# Shaping a nanobody against UPF0102 protein XU08_C0002G0095

The target was UPF0102 protein XU08_C0002G0095 from Katanobacteria: MDIGSYGENLARKFLEKKGFKLIEKNFKTPRWGEIDLVMRDGDTLVFVEVKTRSGSAAMLYGGPLGSINYHKMKSIQRAAQFFISSKNLNQEAARLDAVSIIVPDTGEPEIEHFPSISKL

The starting nanobody, numbered sequentially rather than by an antibody scheme, was: EVQLVESGGGLVQPGGSLTLSCAASGFTISGYLMAWYRQAPGKKRELVAFILTSGGISYMDSVKGRFTISRDNAKNSVYLQMNSLRAEDTAVYYCAATNLYTGDPSWGQGTLVTVSS

Predicted complex (target, then binder):
């Protein structure tokens, strides 16, 4: 299992413990890439971007989400809209969340959830 | 007021050892990702090692097997044991504390380590 898939599984289980329900994993779009996790938090549809870092590549300055730039954010938003339209969910409340995961050389990962990094 | 004070730097010969200490005040380190960075003259500050709140540890490749990071929550302190020191380890070493929510680290003033004959 590659580090990205490992991180997505950790993020899913972490959010499920917080009461989220999984709708879909790795939803592919024609032009805007892939949505890592689609989940539901109560009545709200939540699109989750998972950022996993390991070893010395972990970035400590600029926050754990420092690698999500404007273009990536726009791509995720477009992918989320594609999901919503393709599933006829246009009346649903929706938001974009992020989960940051740091995987150390030894010991337990650190998982952090960032709700509402963008409204859709 | 958050403060981090590094100590233990000095002049040491190649192959020698030093223990760096970082004493924290104004907060408890148990809730923070703690790290050691270093910066040689004219170079970018680079991560040396970190220790997570969970106790998970990572090292940069060039120091693995030679350096050991640890924390002592009772003394509100973080340590870097440096063994088998080399000339390329010469740098100012900084302790940092990061809250994963904010991501902005708090820095100490640094302690100089010089490895030279």
């Amino acid at each position: 299992m590659d580090i990205g898939s490992y991180g997505e599984n950790l993020a899913r289980k972490f959010l499920e413990k917080k009461g989220f329900k999984l709708i879909e994993k790795n939803f592919k779009t024609p032009r805007w890439g892939e949505i890592d996790l689609v989940m539901r938090d109560g009545d709200t549809l939540v699109f989750v971007e998972v950022k996993t870092r390991s070893g010395s590549a972990a970035m400590l300055y600029g926050g754990p989400l420092g690698s999500i730039n404007y273009h990536k954010m726009k791509s995720i938003q477009r992918a989320a809209q594609f999901f919503i339209s393709s599933k006829n969910l246009n009346q649903e409340a929706a938001r974009l969340d992020a989960v940051s995961i740091i995987v150390p050389d030894t010991g337990e990962p650190e998982i952090e959830h960032f709700p509402s990094i963008s409204k859709l | 007021e958050v403060q981090l004070v590094e100590s233990g730097g000095g002049l040491v010969q190649p192959g020698g050892s030093l223990t760096l200490s970082c004493a924290a005040s104004g907060f408890t380190i148990s809730g923070y990702l703690m790290a050691w960075y270093r910066q040689a003259p004219g170079k970018k500050r680079e991560l040396v090692a970190f220790i997570l709140t969970s106790g998970g540890i990572s090292y940069m490749d060039s120091v693995k097997g030679r350096f050991t990071i640890s924390r002592d929550n009772a003394k509100n302190s973080v340590y870097l044991q440096m063994n088998s020191l080399r000339a390329e380890d010469t740098a100012v070493y900084y302790c940092a504390a990061t809250n994963l929510y904010t991501g902005d680290p708090s820095w100490g003033q640094g302690t100089l380590v010089t490895v030279s004959s």

All structures and binding outcomes here were predicted from models of the complex, and none was measured.

## The binder's CDR2 and CDR3 loops

Round 1 combined S58M in the binder's CDR2 with G103F in CDR3. The start had no reliable placement on the target, so neither old residue had assignable contacts. The pair was predicted to be deleterious. The variant could not be placed either, leaving the result unexplained.

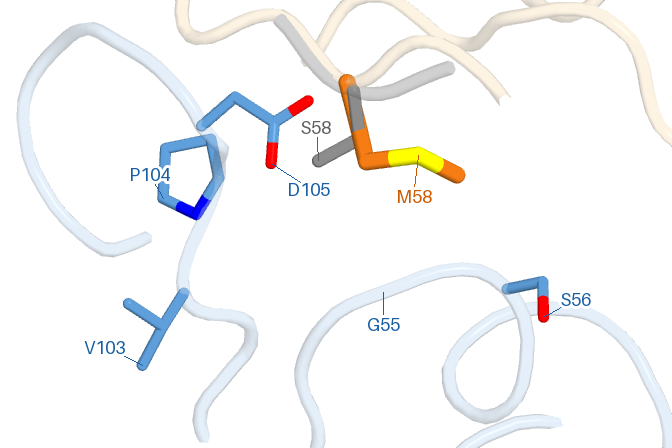
S58M, with the old side chain in gray, the new one in orange, and target G55, S56, P104 and D105 in blue. Each close-up shows one of several predicted models, with close polar atoms joined by dashes; the text counts only contacts that most of the models share.

Round 2 tried G56Y, replacing a CDR2 glycine whose contacts were likewise unknown. This swap was predicted to destabilize the complex. The binding mode remained uncertain and offered no structural reason, and the start stayed the current lead.

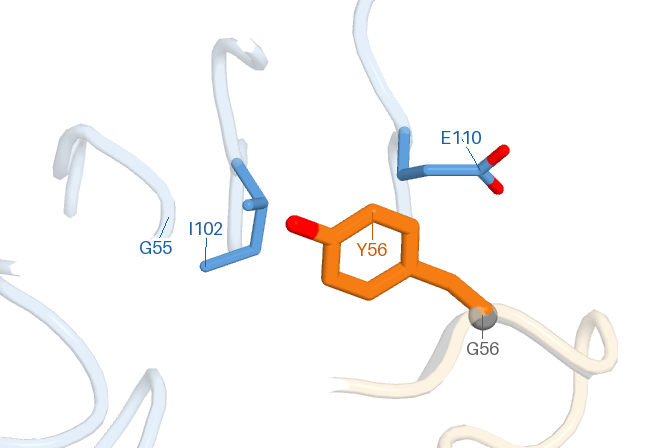
G56Y near target G55, I102 and E110, with the old binder overlaid on the new pose.

In round 3, L100R put a positive charge in place of a CDR3 leucine with no defined partners. It was predicted to stabilize the complex greatly, and the variant became the current lead. The binder now had a clear pose, in which R100 formed salt bridges with target E110 and E112. Alternate residues of a strand point the same way, which probably let one long arginine side chain engage both glutamates.

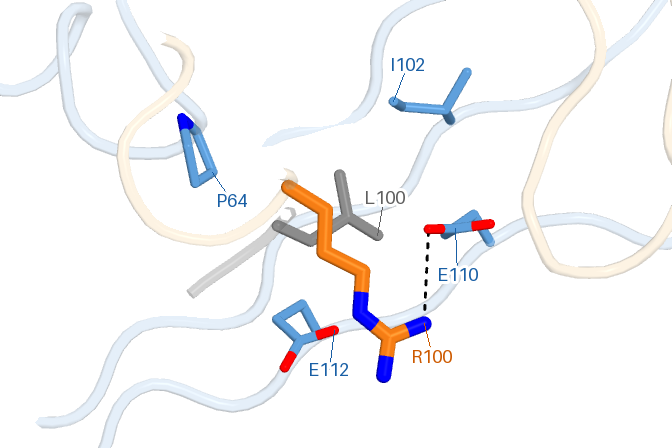
L100R beside target P64, I102, E110 and E112.

Round 4 paired S58R with G103Y. Binder S58 had rested against target D105 and hydrogen-bonded to its backbone, while G103 grazed the target loop from Y61 to P64. The combination was predicted to be strongly deleterious. No dependable pose remained, perhaps because one or both sites lacked room for a large side chain.

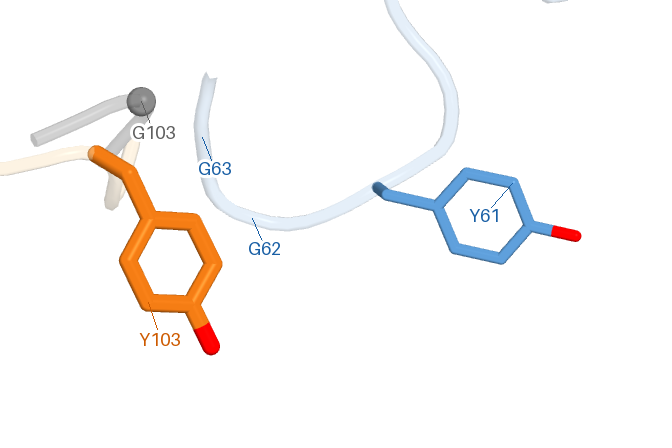
G103Y overlaid on the earlier pose, near target Y61, G62 and G63.

Round 5 made R100T, replacing the arginine that bridged target E110 and E112. The swap was predicted to destabilize the complex. Threonine lay against target I102 and hydrogen-bonded to target E112, but the pose shifted, and binder L33, L47 and S54 lost packing contacts. A short, neutral side chain apparently could not replace two salt bridges.

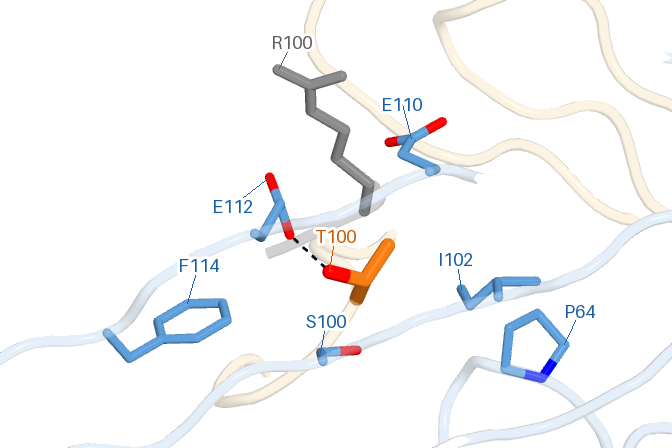
R100T among target I102, E110, E112 and F114.

Round 6 tested D104H at a CDR3 position with no persistent target contact. The change was predicted to be deleterious. Histidine found no steady partner either, and binder S54 lost its packing against target E108. Direct contacts at the swapped position did not explain the result.

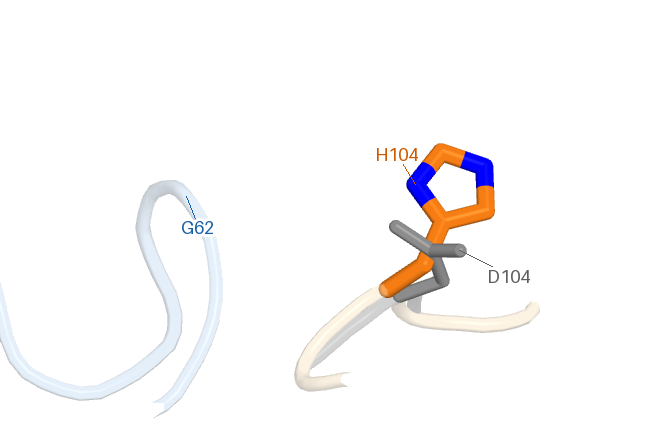
D104H near target G62.

## Along the target's D105 loop and E110 strand

In round 7, S58A removed the hydroxyl from the serine that lay against target D105 and bonded to its backbone. Alanine was predicted to destabilize the complex. It touched target G55 and D105 but made no hydrogen bond, and binder F50, T53 and S54 each lost a contact. The hydroxyl probably helped align CDR2 with the target loop.

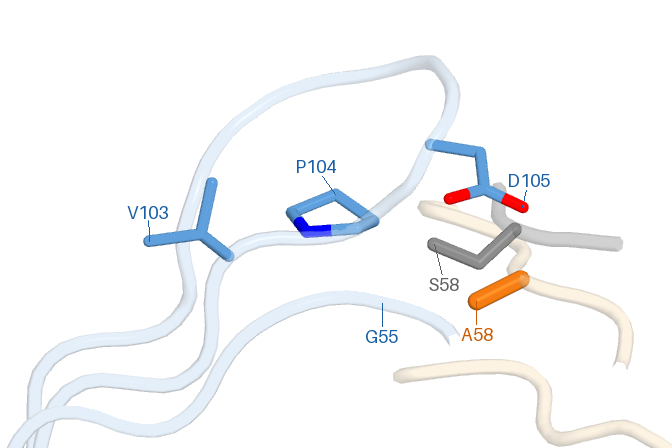
S58A beside target G55, P104 and D105.

Round 8 joined I57T to R100T. Binder I57 had made backbone-to-backbone hydrogen bonds with target D105 and T106, and R100 had held the two target glutamates. Together the swaps were predicted to be deleterious. T57 kept the backbone bonds, whereas T100 made only a hydrogen bond to target E112, and the binder shifted, losing its S54 contacts. Given round 5, removal of the arginine was the likelier cause.

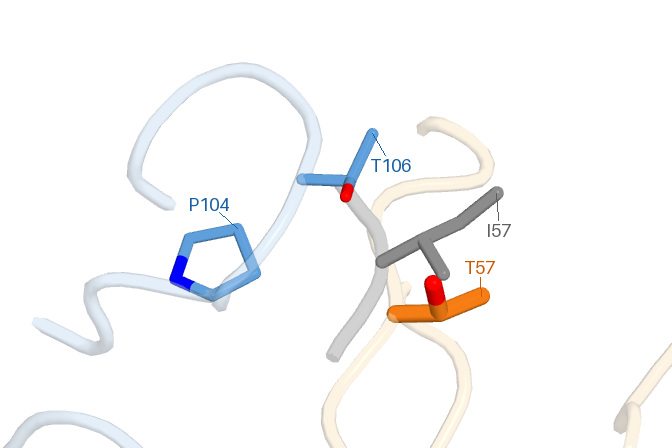
I57T beside target P104 and T106.

Round 9 introduced G56N where the binder's glycine had brushed target P104, T106, G107 and E108. This was predicted to destabilize the complex severely. The binder could no longer be placed reliably. Tyrosine had also fared poorly here, suggesting that the position needed glycine's small size or backbone freedom.

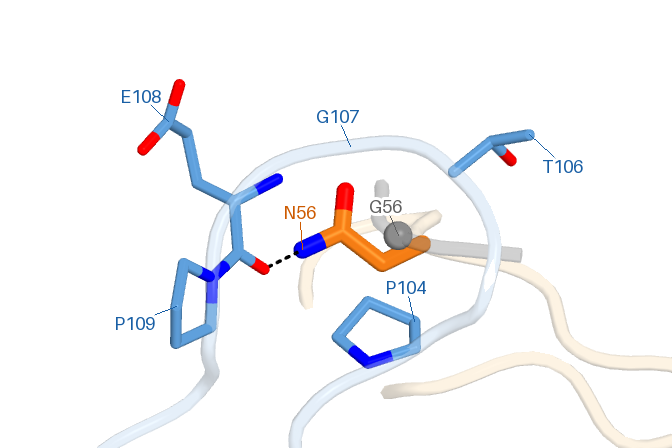
G56N near target P104, T106, G107 and E108.

S54L and T102S came together in round 10. Binder S54 had packed against target E108, bonded to that residue's backbone, and used its own backbone to bond to target E110; T102 had skimmed target G62 to P64. The pair was predicted to be deleterious. L54 kept the bond to target E110 and leaned on it, but left target E108, while S102 stayed peripheral. The pose shifted, and binder T53 and Y101 each lost a contact. Losing the hydroxyl at 54 was a plausible cause, though neither swap was tested alone.

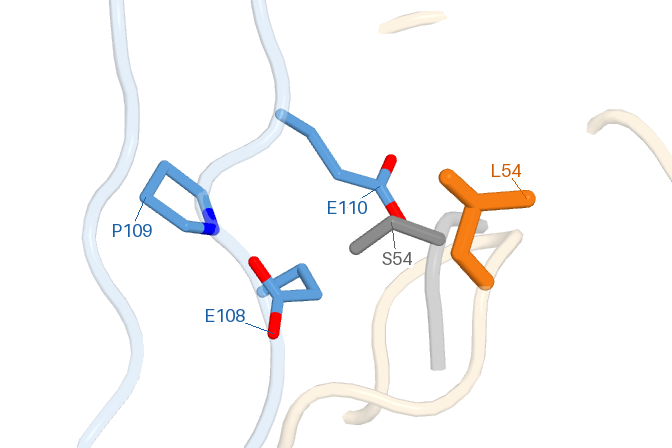
S54L beside target E108, P109 and E110.

## Around target E112 and the flanks of CDR2

Round 11 tried R100S, again replacing the partner of target E110 and E112. Serine was predicted to destabilize the complex. It only grazed target P64, and although binder Y37 gained a hydrogen bond to the backbone of target M59, binder S54 and Y101 lost contacts. Leucine, threonine and serine had all trailed arginine, pointing to a need for reach and positive charge.

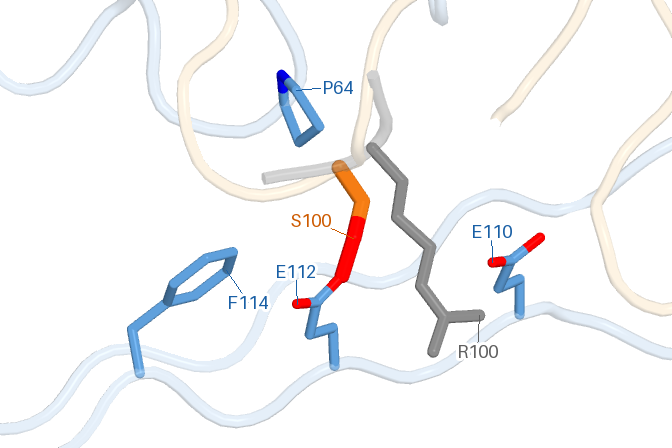
R100S with target P64, E110, E112 and F114.

Round 12 combined Y59H and Y101R. The backbone of binder Y59 had bonded to target D105, while Y101 had hydrogen-bonded to target E112 and lain against it and target F114. The pair was predicted to be beneficial, and both swaps entered the current lead. H59 kept the backbone bond, R101 packed against target E112 and formed a salt bridge with it, and binder M60 gained contact with target S56. The salt bridge was a tempting explanation, but this round alone could not separate the swaps.

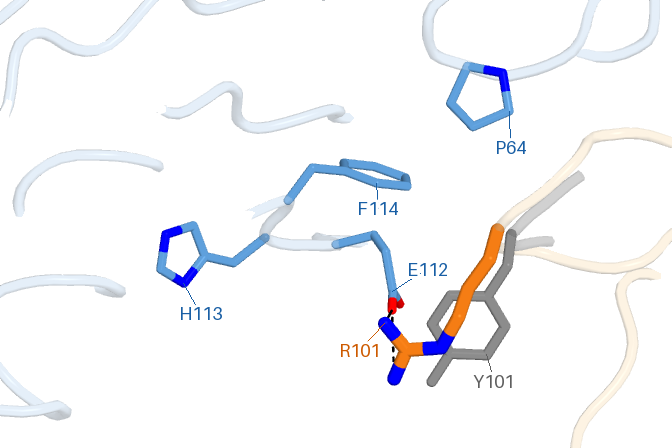
Y101R near target E112, H113 and F114.

Round 13 made L52N and I57V. Binder L52 had nestled against target I102, P104 and E110, and I57 had paired with the backbone of target D105 and T106. The swaps were predicted to be strongly deleterious, and no trustworthy pose survived. Valine can make the same backbone bonds as isoleucine, so suspicion fell on placing a polar amide against a largely nonpolar patch, though this was not isolated.

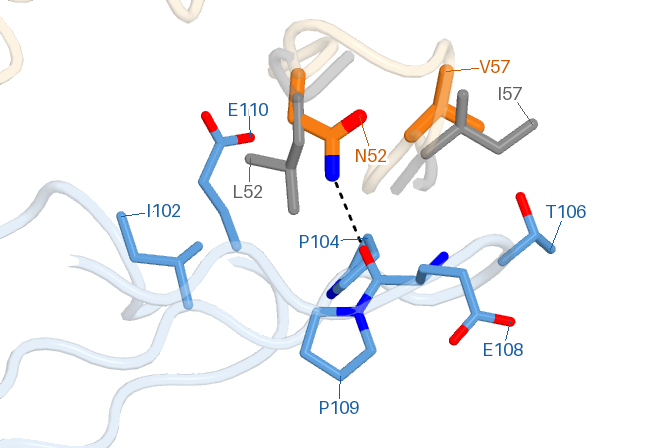
L52N and I57V with target I102, P104, T106 and E110.

In round 14, R101Y restored tyrosine in place of the arginine paired with target E112. The reversal was predicted to be neutral, and the current lead kept R101. Tyrosine regained its hydrogen bond to target E112 and its packing against target E112 and F114, apparently a fair trade for the salt bridge. This implied that Y59H had supplied the gain in round 12, although its unchanged backbone bond did not show why.

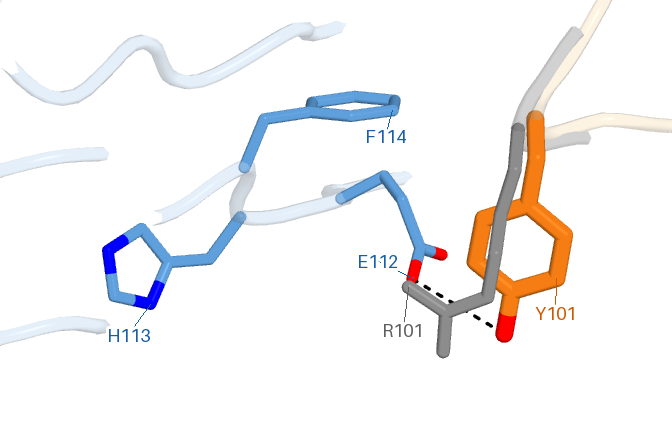
R101Y beside target E112, H113 and F114.

Round 15 paired T53N with S54Y. Binder T53 had held target E110 through packing and both backbone and side-chain hydrogen bonds, while S54 had bonded to target E108, P109 and E110. These swaps were predicted to destabilize the complex. Both new residues kept their backbone bonds to target E110, and Y54 rested against it, but the side-chain bonds vanished. New contacts at binder F50 and R100 apparently did not make up for losing the small hydroxyl residues and the packing of binder M60.

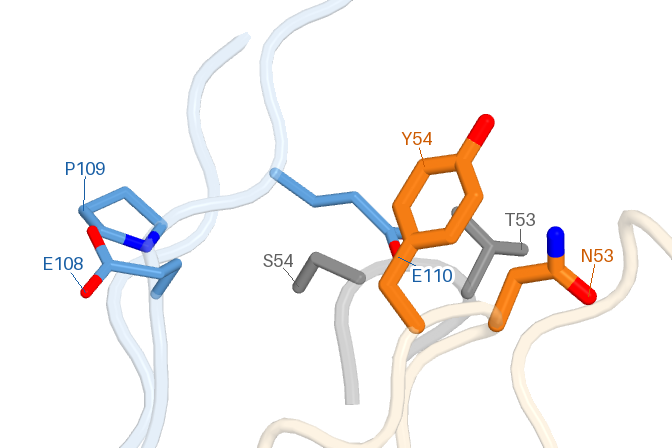
T53N and S54Y along target E108, P109 and E110.

## Target M59 and the surrounding loops

Round 16 tested L33H in CDR1, where the leucine had lain against target E110. The swap was predicted to be neutral and was not kept. Histidine touched target M59 and E110, and binder S54 gained contacts with that glutamate as T53 lost some. The gains and losses seemed to cancel.

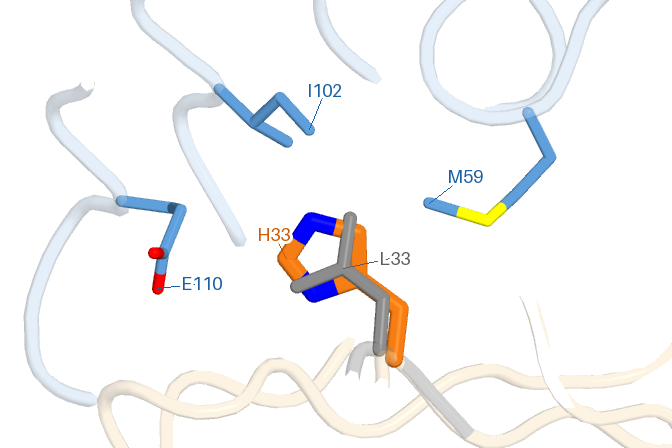
L33H with target M59, I102 and E110.

Round 17 brought T98W and R101H into CDR3. Binder T98 had only brushed target M59, whereas R101 had formed a salt bridge with target E112. The pair was predicted to destabilize the complex greatly. W98 pressed against target M59 and G63, but H101 scarcely reached target E112, and binder M60 lost contact with target S56. The bulk of tryptophan, the loss of contact at 101, or both may have been responsible.

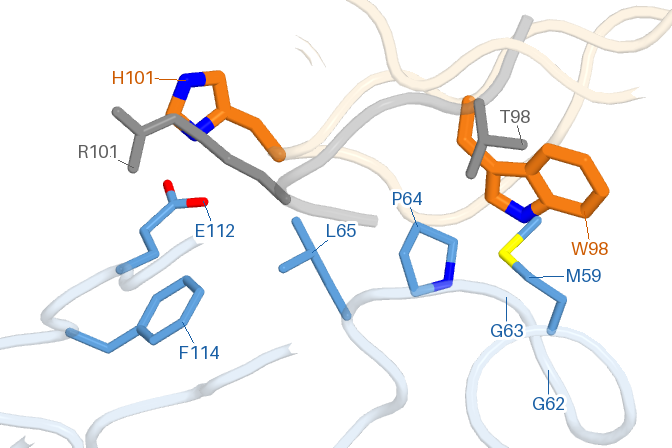
T98W and R101H near target M59, G63, E112 and F114.

Round 18 combined R101Y with P105R. Binder R101 had been paired with target E112, and P105 had made no lasting contact. The combination was predicted to be beneficial and became the current lead. Y101 lay against target E112, while R105 hydrogen-bonded to the backbone of target M59. Because R101Y alone had been neutral, the gain probably came from P105R, whose long side chain could donate a bond that proline could not.

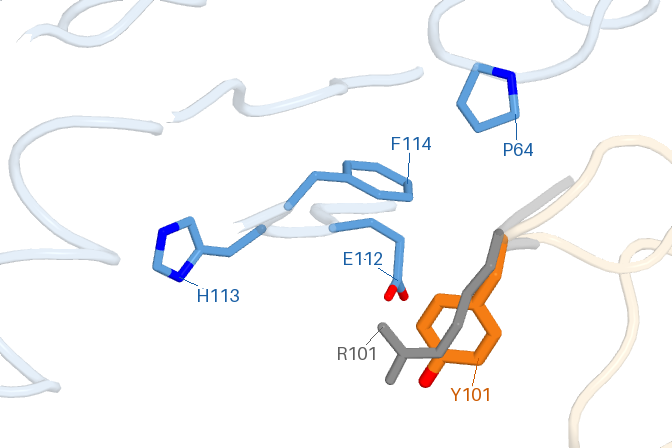
R101Y with target P64, E112 and F114.

Round 19 tried I57T and S58T. Binder I57 had paired with the backbone of target D105 and T106, and S58 had touched and hydrogen-bonded to target D105. The swaps were predicted to be neutral, so the current lead stood. Both threonines preserved those interactions, probably because the bonds at 57 used the backbone and 58 retained a hydroxyl. Elsewhere, binder Y101 gained a hydrogen bond, while L33 and H59 each lost a contact.

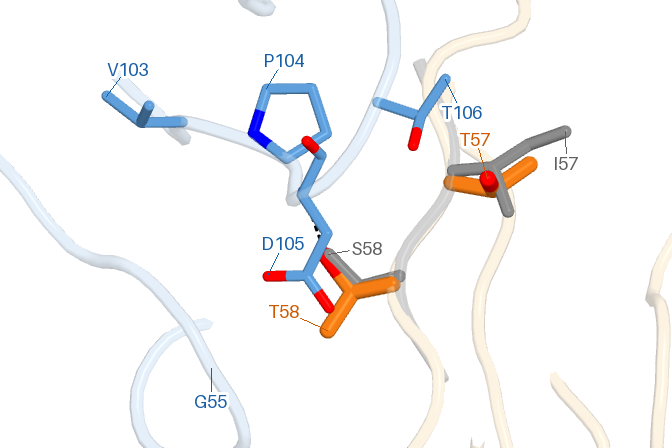
I57T and S58T beside target G55, P104, D105 and T106.

## The interface as a whole

The best design came from round 18 and differed from the start by Y59H, L100R and P105R: EVQLVESGGGLVQPGGSLTLSCAASGFTISGYLMAWYRQAPGKKRELVAFILTSGGISHMDSVKGRFTISRDNAKNSVYLQMNSLRAEDTAVYYCAATNRYTGDRSWGQGTLVTVSS

It was predicted to form a far more stable complex than the start, with moderate confidence in the modelled interface.

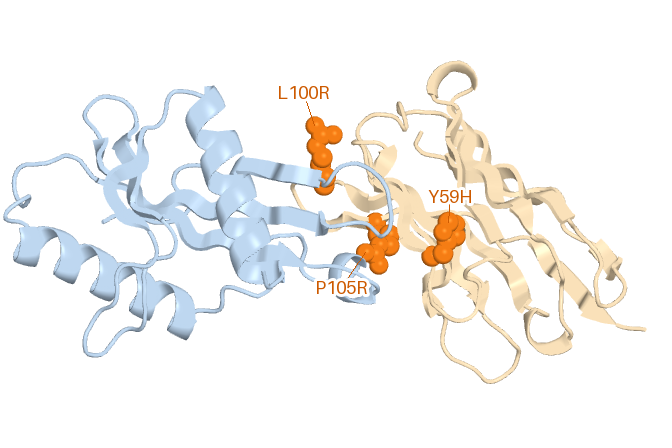
The final complex, with the target in pale blue, the binder in pale orange, and side chains that differ from the start as orange spheres.

Above all, the predictions favored an arginine at binder position 100, bridging target E110 and E112. They also favored tyrosine or arginine at 101 against target E112 and, by inference from paired swaps, histidine at 59 and an arginine at 105 reaching the backbone of target M59.

In CDR2, the preferred pattern was nonpolar F50 and L52 against target I102, glycine at 56, and small hydroxyl side chains at 53, 54 and 58, bonding along target D105 to E110. Position 57 worked through its backbone and accepted threonine. Binder L33, L47 and M60 added packing around target S56 and M59, and binder K64 formed a salt bridge with target D105.

The models disfavored uncharged replacements at binder position 100, larger residues at 56, loss of the hydroxyl at 58, and histidine at 104. Less certainly, because these swaps came only in pairs, they argued against a polar residue at 52, histidine at 101, and bulky side chains at 54, 98 or 103.